# Minibinder variants against Colocasia esculenta mannose-specific lectin 2

The target is the bulb-type lectin domain of mannose-specific lectin 2 from Colocasia esculenta.

Target sequence: DNLLFSGQVLYGDGRLTAKNHQLVMQGDCNLVLYGGKYGWQSNTHGNGEHCFLRLNHKGELIIKDDDFRTIWSSSSSSKQGDYVLILQDDGFAVIYGPAIWETSSKRS

Starting binder sequence: MRRIRGSEVLALGRELARRLDGRVEAEIVELVLPDGTEVPVAVIVQPGETPTVRVYLAGLRIV

A model of the two together, with the target as the first chain:
């Protein structure tokens, strides 16, 4: 599973996986990309308790602790809408949005 | 990157829906507008009784 939709969370070593890449919201409060040539991390090990990663409806990816304090942010806020974080097969993690079209109709 | 017209979005969505049972499928494509402009988007299919297809604008690389 390589998608995180706005409003969804990862915590407790929850992860996105694409090919040999994994983006892990670790229990130690660090967000880490594994499997790339260089790797990446939010570098927030130990900065909070029971941290969770959430993509909000303004397209910002945020780590918060159990007091809802912001530990880390992608600093990518944009228009109110629906967004998705995609871990791609090339190892890039990219936030897409807002959603601009959908098949759902008023009769569905 | 695959290039599609707006009229082909639904067909792509159905193709994606057939690939995996019960999982959300995504494909990154260039959406070709009537004037020839290409816009990168993510086409995402959510499973269900009637699968939904949603299109998201190209966004921000965070890694």
């Amino acid at each position: 599973d390589n998608l995180l939709f706005s409003g969804q969370v990862l915590y407790g070593d929850g992860r996105l996986t694409a090919k040999n890449h994994q983006l892990v919201m670790q229990g130690d409060c660090n967000l880490v990309l594994y499997g790339g040539k260089y790797g990446w991390q939010s570098n927030t090990h130990g900065n909070g308790e029971h941290c969770f990663l959430r993509l909000n409806h303004k397209g910002e990816l945020i780590i918060k602790d159990d007091d809802f304090r912001t530990i880390w942010s992608s600093s990518s806020s944009s228009k109110q809408g629906d967004y998705v974080l995609i871990l791609q097969d090339d190892g890039f993690a990219v936030i897409y949005g807002p959603a601009i079209w959908e098949t759902s109709s008023k009769r569905s | 990157m695959r290039r599609i017209r707006g009229s082909e979005v639904l067909a792509l969505g159905r193709e994606l829906a057939r690939r995996l049972d019960g999982r959300v499928e995504a494909e990154i494509v260039e959406l070709v507008l009537p004037d020839g402009t290409e816009v990168p988007v993510a086409v995402i299919v959510q499973p269900g009784e009637t699968p939904t297809v949603r299109v998201y604008l190209a966004g921000l690389r965070i890694v």

However plausible they seem, all structures and binding effects described here are computed, not measured.

## p.Val24Pro + p.Gly59Gln

What happens with proline at binder loop position 24 and glutamine at position 59 in the third strand?

Result: Predicted affinity increases, and this variant becomes the parent sequence. Pro24 rests against target Leu3 and Phe5, as valine does. Whereas the binder's Gly59 only grazes the target, Gln59 contacts target Ile95, pairs with its backbone and hydrogen-bonds to the backbone of target Gly97. Firmer strand pairing may explain the gain, although neither replacement is tested alone.

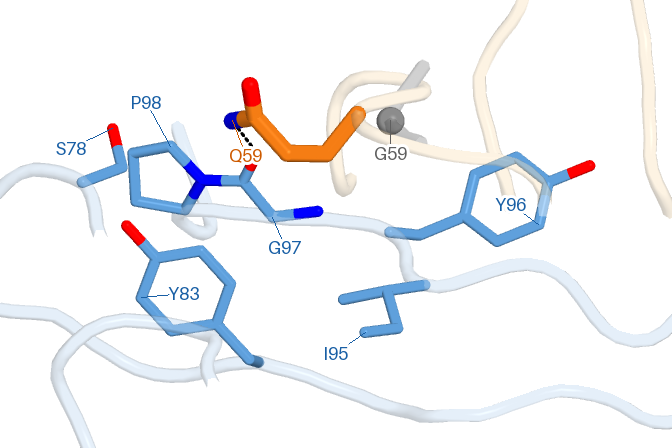
The p.Gly59Gln site, with the old residue in gray, the new side chain in orange and target residues, including Tyr83, Ile95 and Gly97, in blue. Throughout, dashed lines are the polar contacts of just the one model drawn; only those that persist from model to model count as bonds in the text.

## p.Gly6Pro + p.Gln46Glu

How does the binder respond to proline in its helix and glutamate in its second strand?

Result: The pair is predicted to be tolerated, without benefit, so the parent sequence stays. Binder position 6 has no lasting target contact with either residue. Glu46 lies against target Phe5 just as the similarly sized glutamine does.

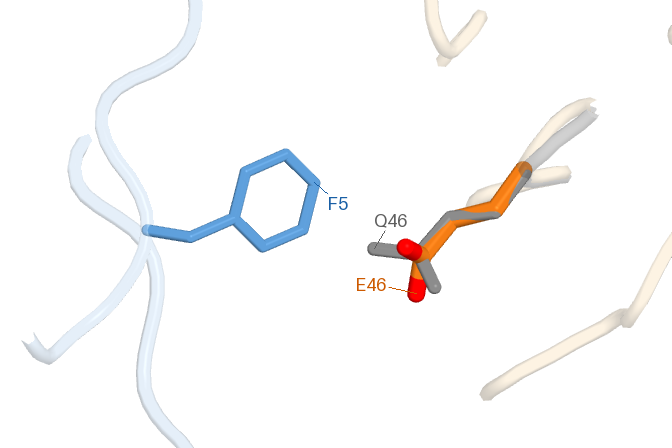
The p.Gln46Glu replacement beside target Phe5.

## p.Ile28Leu + p.Arg54His + p.Val55Phe + p.Leu57Ala

What follows from changing binder position 28 together with positions 54, 55 and 57 in the third strand?

Result: Predicted affinity decreases sharply, and the variant is dropped. In the parent sequence, Ile28 touches target Tyr96, and Arg54 forms salt bridges with target Asp82 and Glu102. Binder Val55 and Leu57 pair with the target backbone between Gly97 and Trp101, and both lean on target Ile100.

The variant cannot be placed reliably on the target, so its contacts are unknown. Lost charge at 54, crowding at 55 and a gap at 57 are all possible causes, but none can be singled out.

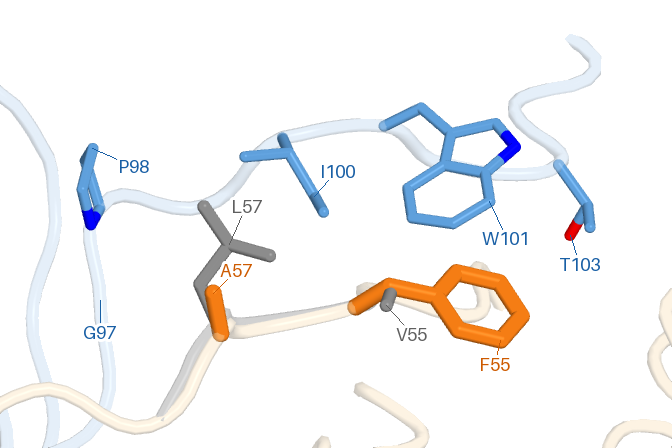
The p.Val55Phe + p.Leu57Ala sites with target Gly97, Pro98, Ile100, Trp101 and Thr103.

## p.Ile44Val + p.Gln46Glu + p.Glu49Asp + p.Ala58Glu

What is the effect of a smaller side chain at binder position 44 combined with three acidic replacements?

Result: The combination is predicted to be slightly advantageous and becomes the parent sequence. Glu58 keeps alanine's contact with target Tyr96 and also reaches target Val94. Val44 lets go of target Val84 but remains on target Phe5, as does Glu46, while position 49 still makes no stable contact.

Elsewhere, binder Ile62 gains target Trp40, and binder Arg54 loses its salt bridge to target Asp82. The longer reach of Glu58 may help, but its share is not isolated.

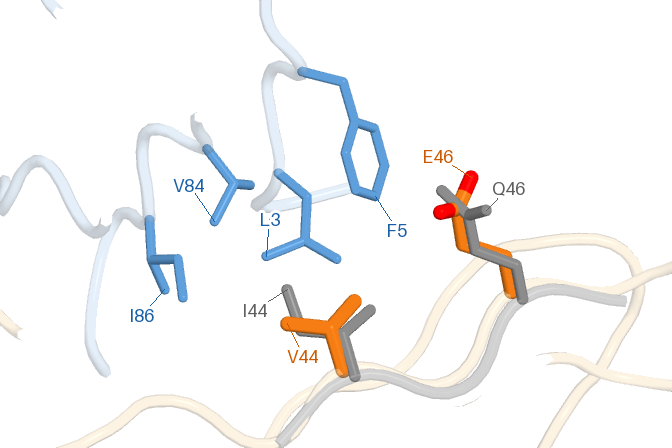
The p.Ile44Val + p.Gln46Glu sites near target Leu3, Phe5, Val84 and Ile86.

## p.Val53Ala + p.Val63Ser

What if the binder's Val53 becomes alanine and its terminal valine becomes serine?

Result: Predicted affinity is about the same, and the parent sequence is retained. Ala53 keeps the backbone hydrogen bonds to target Thr103 but loses valine's packing against target Trp101 and Thr103. While Val63 only skims the surface, Ser63 contacts target Trp40 and hydrogen-bonds to the backbone of target Ala93. A loss and a gain may be cancelling.

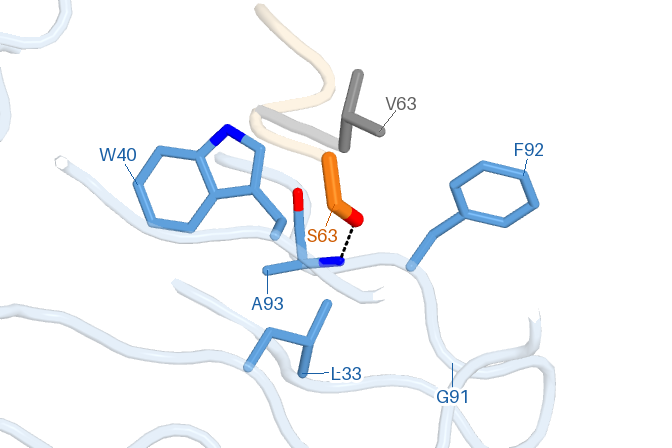
The p.Val63Ser replacement with target Leu33, Trp40, Phe92 and Ala93.

## p.Val53Ala

What does alanine at binder position 53 do alone?

Result: On its own it is predicted to be damaging, and it is not kept. Backbone bonding to target Thr103 survives, but the side chain no longer rests on target Trp101 or Thr103. Binder Leu10 also loses touch with that tryptophan. Reduced nonpolar coverage probably carries a cost, one that accompanying replacements can mask.

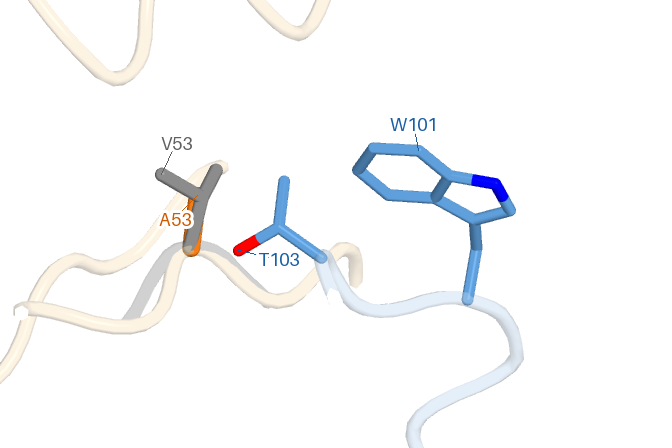
The p.Val53Ala replacement beside target Trp101 and Thr103.

## p.Gly6Pro + p.Thr52Ile

How does proline at binder position 6 fare alongside isoleucine at 52?

Result: Predicted affinity hardly moves, and neither replacement is carried forward. Position 6 again has no persistent contact. Thr52 brushes target Thr103, and Ile52 only brushes target Glu102 and Thr103, so the added nonpolar surface seems to find little to cover.

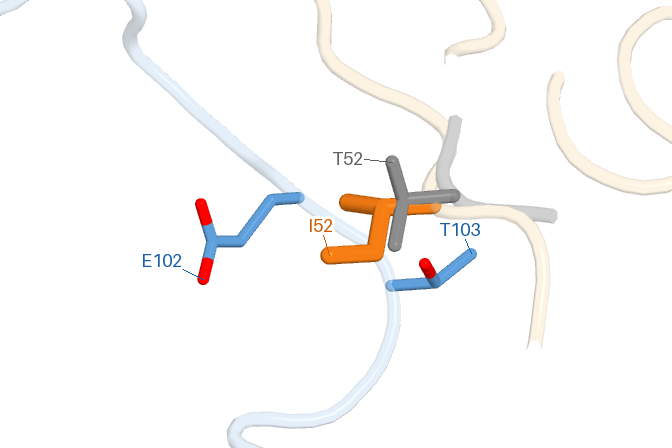
The p.Thr52Ile replacement near target Glu102 and Thr103.

## p.Val53Ile

What comes of lengthening binder Val53 to isoleucine?

Result: The replacement is predicted to be tolerated, with no gain, leaving the parent sequence in place. Ile53 preserves valine's contacts with target Trp101 and Thr103, including the backbone hydrogen bonds to the threonine. Both side chains are nonpolar, beta-branched and suited to strands, which may make them interchangeable here.

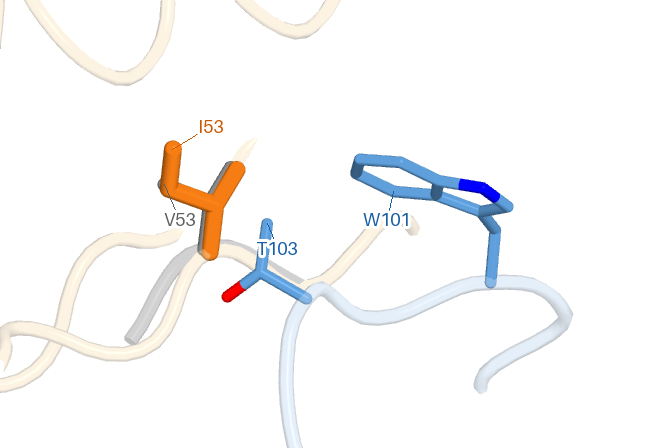
The p.Val53Ile replacement with target Trp101 and Thr103.

## p.Leu60Tyr

How does tyrosine compare with leucine at binder position 60?

Result: Predicted affinity is essentially unchanged, so leucine stays. Tyr60 retains the contact with target Ser76 and the backbone pairing with target Ile95. It adds packing against target Ser74 and Ile95, and a hydrogen bond to the Ser74 backbone. However, binder Ala26 loses its packing with target Leu3, and binder Gln59 with target Ile95, which may offset the additions.

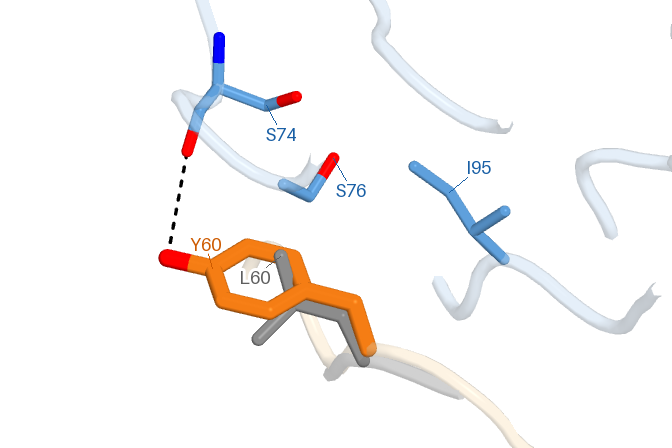
The p.Leu60Tyr replacement among target Ser74, Ser76 and Ile95.

## p.Ile28Pro + p.Val53Ala

What happens when alanine at binder position 53 comes with proline in the first strand?

Result: Together they are predicted to be tolerated, and the parent sequence is unchanged. Position 28 trades target Tyr96 for target Gln88. Ala53 again lacks the contact with target Trp101, but here it rests against target Thr103, which binder Leu10 also reaches. These shifts may compensate for the smaller side chain, though the contacts do not settle the matter.

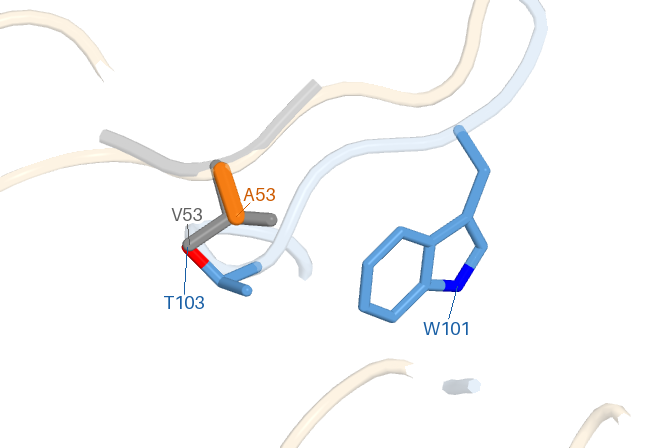
The p.Val53Ala site of this variant, with target Trp101 and Thr103.

## p.Gln59Leu

What does exchanging polar glutamine for leucine do at binder position 59?

Result: Predicted affinity increases slightly, and Leu59 enters the parent sequence. It keeps glutamine's packing and backbone pairing with target Ile95, and adds contacts with the target's Gly59 and Tyr83. This largely nonpolar patch probably suits a hydrocarbon side chain better than an amide.

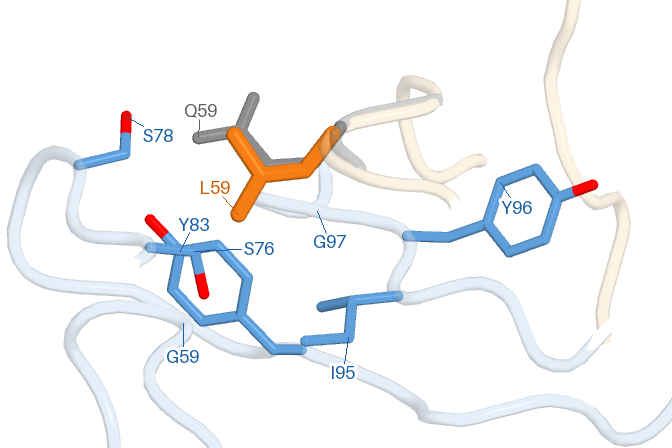
The p.Gln59Leu replacement with nearby target residues, including Gly59, Tyr83 and Ile95.

## p.Val53Tyr

How does an aromatic ring fare at binder position 53?

Result: Tyrosine is predicted to be damaging, so valine remains. Tyr53 has the same partners as valine, target Trp101 and Thr103, but binder Leu57 loses its backbone hydrogen bond to target Pro98. The local contacts do not explain the decline, although the bulky ring may disturb pairing farther along the strand.

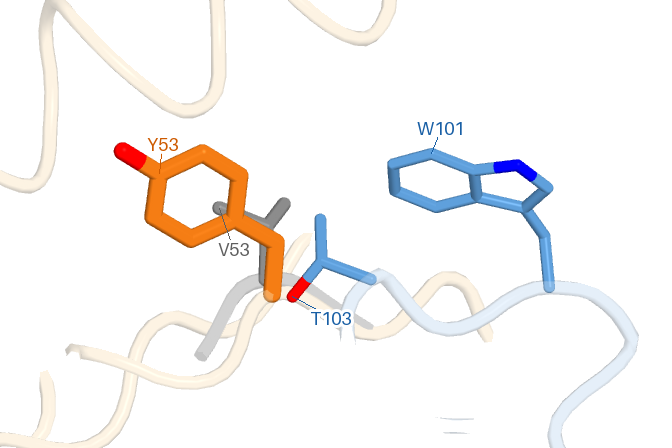
The p.Val53Tyr replacement next to target Trp101 and Thr103.

## p.Val63Ser

What does serine at the binder's C-terminus do by itself?

Result: It is predicted to be slightly advantageous and joins the parent sequence. In this background, Val63 contacts target Leu33, Trp40, Phe92 and Ala93, whereas Ser63 keeps only Trp40. The contacts therefore do not account for the gain. A small polar residue may simply be better suited to a chain end that meets water.

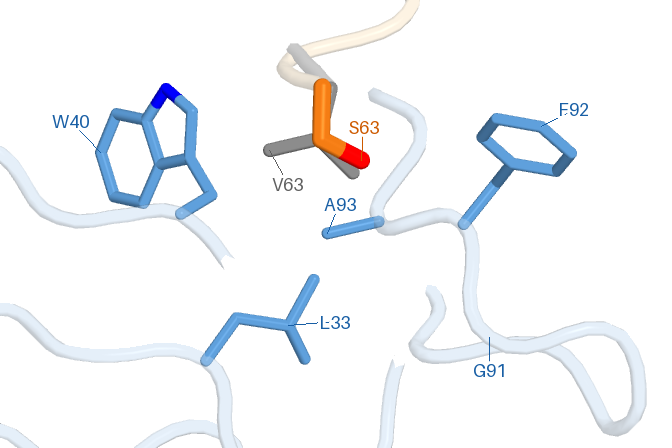
The p.Val63Ser replacement near target Leu33, Trp40, Phe92 and Ala93.

## p.Thr52Leu + p.Ile62Tyr

What is the effect of leucine at binder position 52 with tyrosine at 62?

Result: Predicted affinity decreases, and the pair is set aside. Leu52 reaches target Glu102 and Ser104, where threonine makes only glancing contact with target Thr103. Tyr62 keeps target Trp40 and the backbone bond to target Ala93, but exchanges target Ile95 for Trp72. Nearby, binder Leu60 loses target Ser76, and binder Ser63 loses target Trp40. The ring may displace the binder's tail, though either replacement could be responsible.

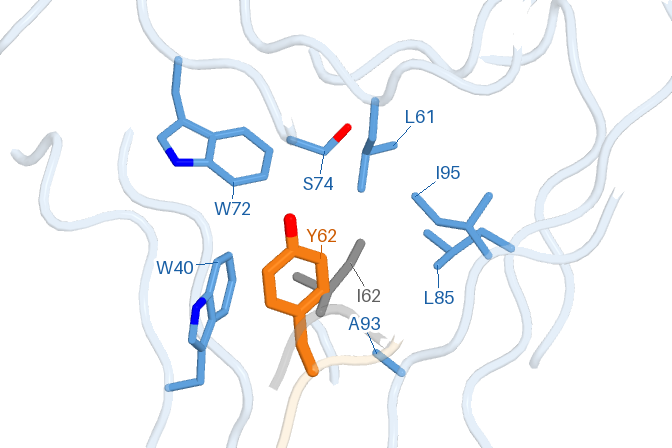
The p.Ile62Tyr replacement with target Trp40, Trp72, Ala93 and Ile95.

## The overall best design

The best design carries p.Val24Pro + p.Ile44Val + p.Gln46Glu + p.Glu49Asp + p.Ala58Glu + p.Gly59Leu + p.Val63Ser. Its predicted affinity is far above that of the starting binder, and its interface is modelled with confidence.

Final sequence: MRRIRGSEVLALGRELARRLDGRPEAEIVELVLPDGTEVPVAVVVEPGDTPTVRVYLELLRIS

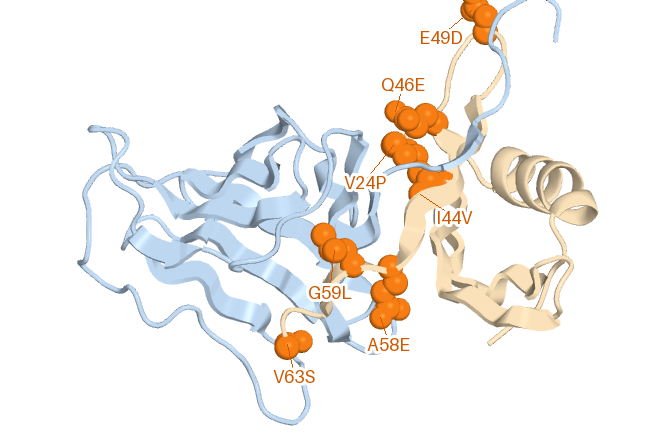
The whole final complex, with the target in pale blue, the binder in pale orange and side chains that differ from the start as orange spheres.

## What does this target want from a binder?

The predictions favor an extended binder segment, positions 53 to 62, whose backbone pairs with the target between Ala93 and Thr103. Position 53 does well with valine or isoleucine against target Trp101. Leucine is slightly preferred to glutamine at 59, facing target Tyr83 and Ile95, and position 60 accepts leucine or tyrosine.

The favored design also keeps Arg54 opposite target Glu102, nonpolar Val55 and Leu57 on target Ile100, aromatic Tyr56 against target Tyr83 and Tyr96, and Ile62 against target Trp40 and Ile95. Binder Pro24, Ala26, Val44 and Glu46 cover the patch formed by target Leu3 and Phe5. None of these positions is varied alone, so their individual needs are less certain. At the binder's terminus, serine has a slight predicted edge over valine.

The predictions disfavor tyrosine or an uncompensated alanine at 53, leucine at 52 combined with tyrosine at 62, and above all p.Ile28Leu + p.Arg54His + p.Val55Phe + p.Leu57Ala, which alters the middle of the paired strand. Overall, they favor intact strand pairing and well-fitted side chains over added bulk.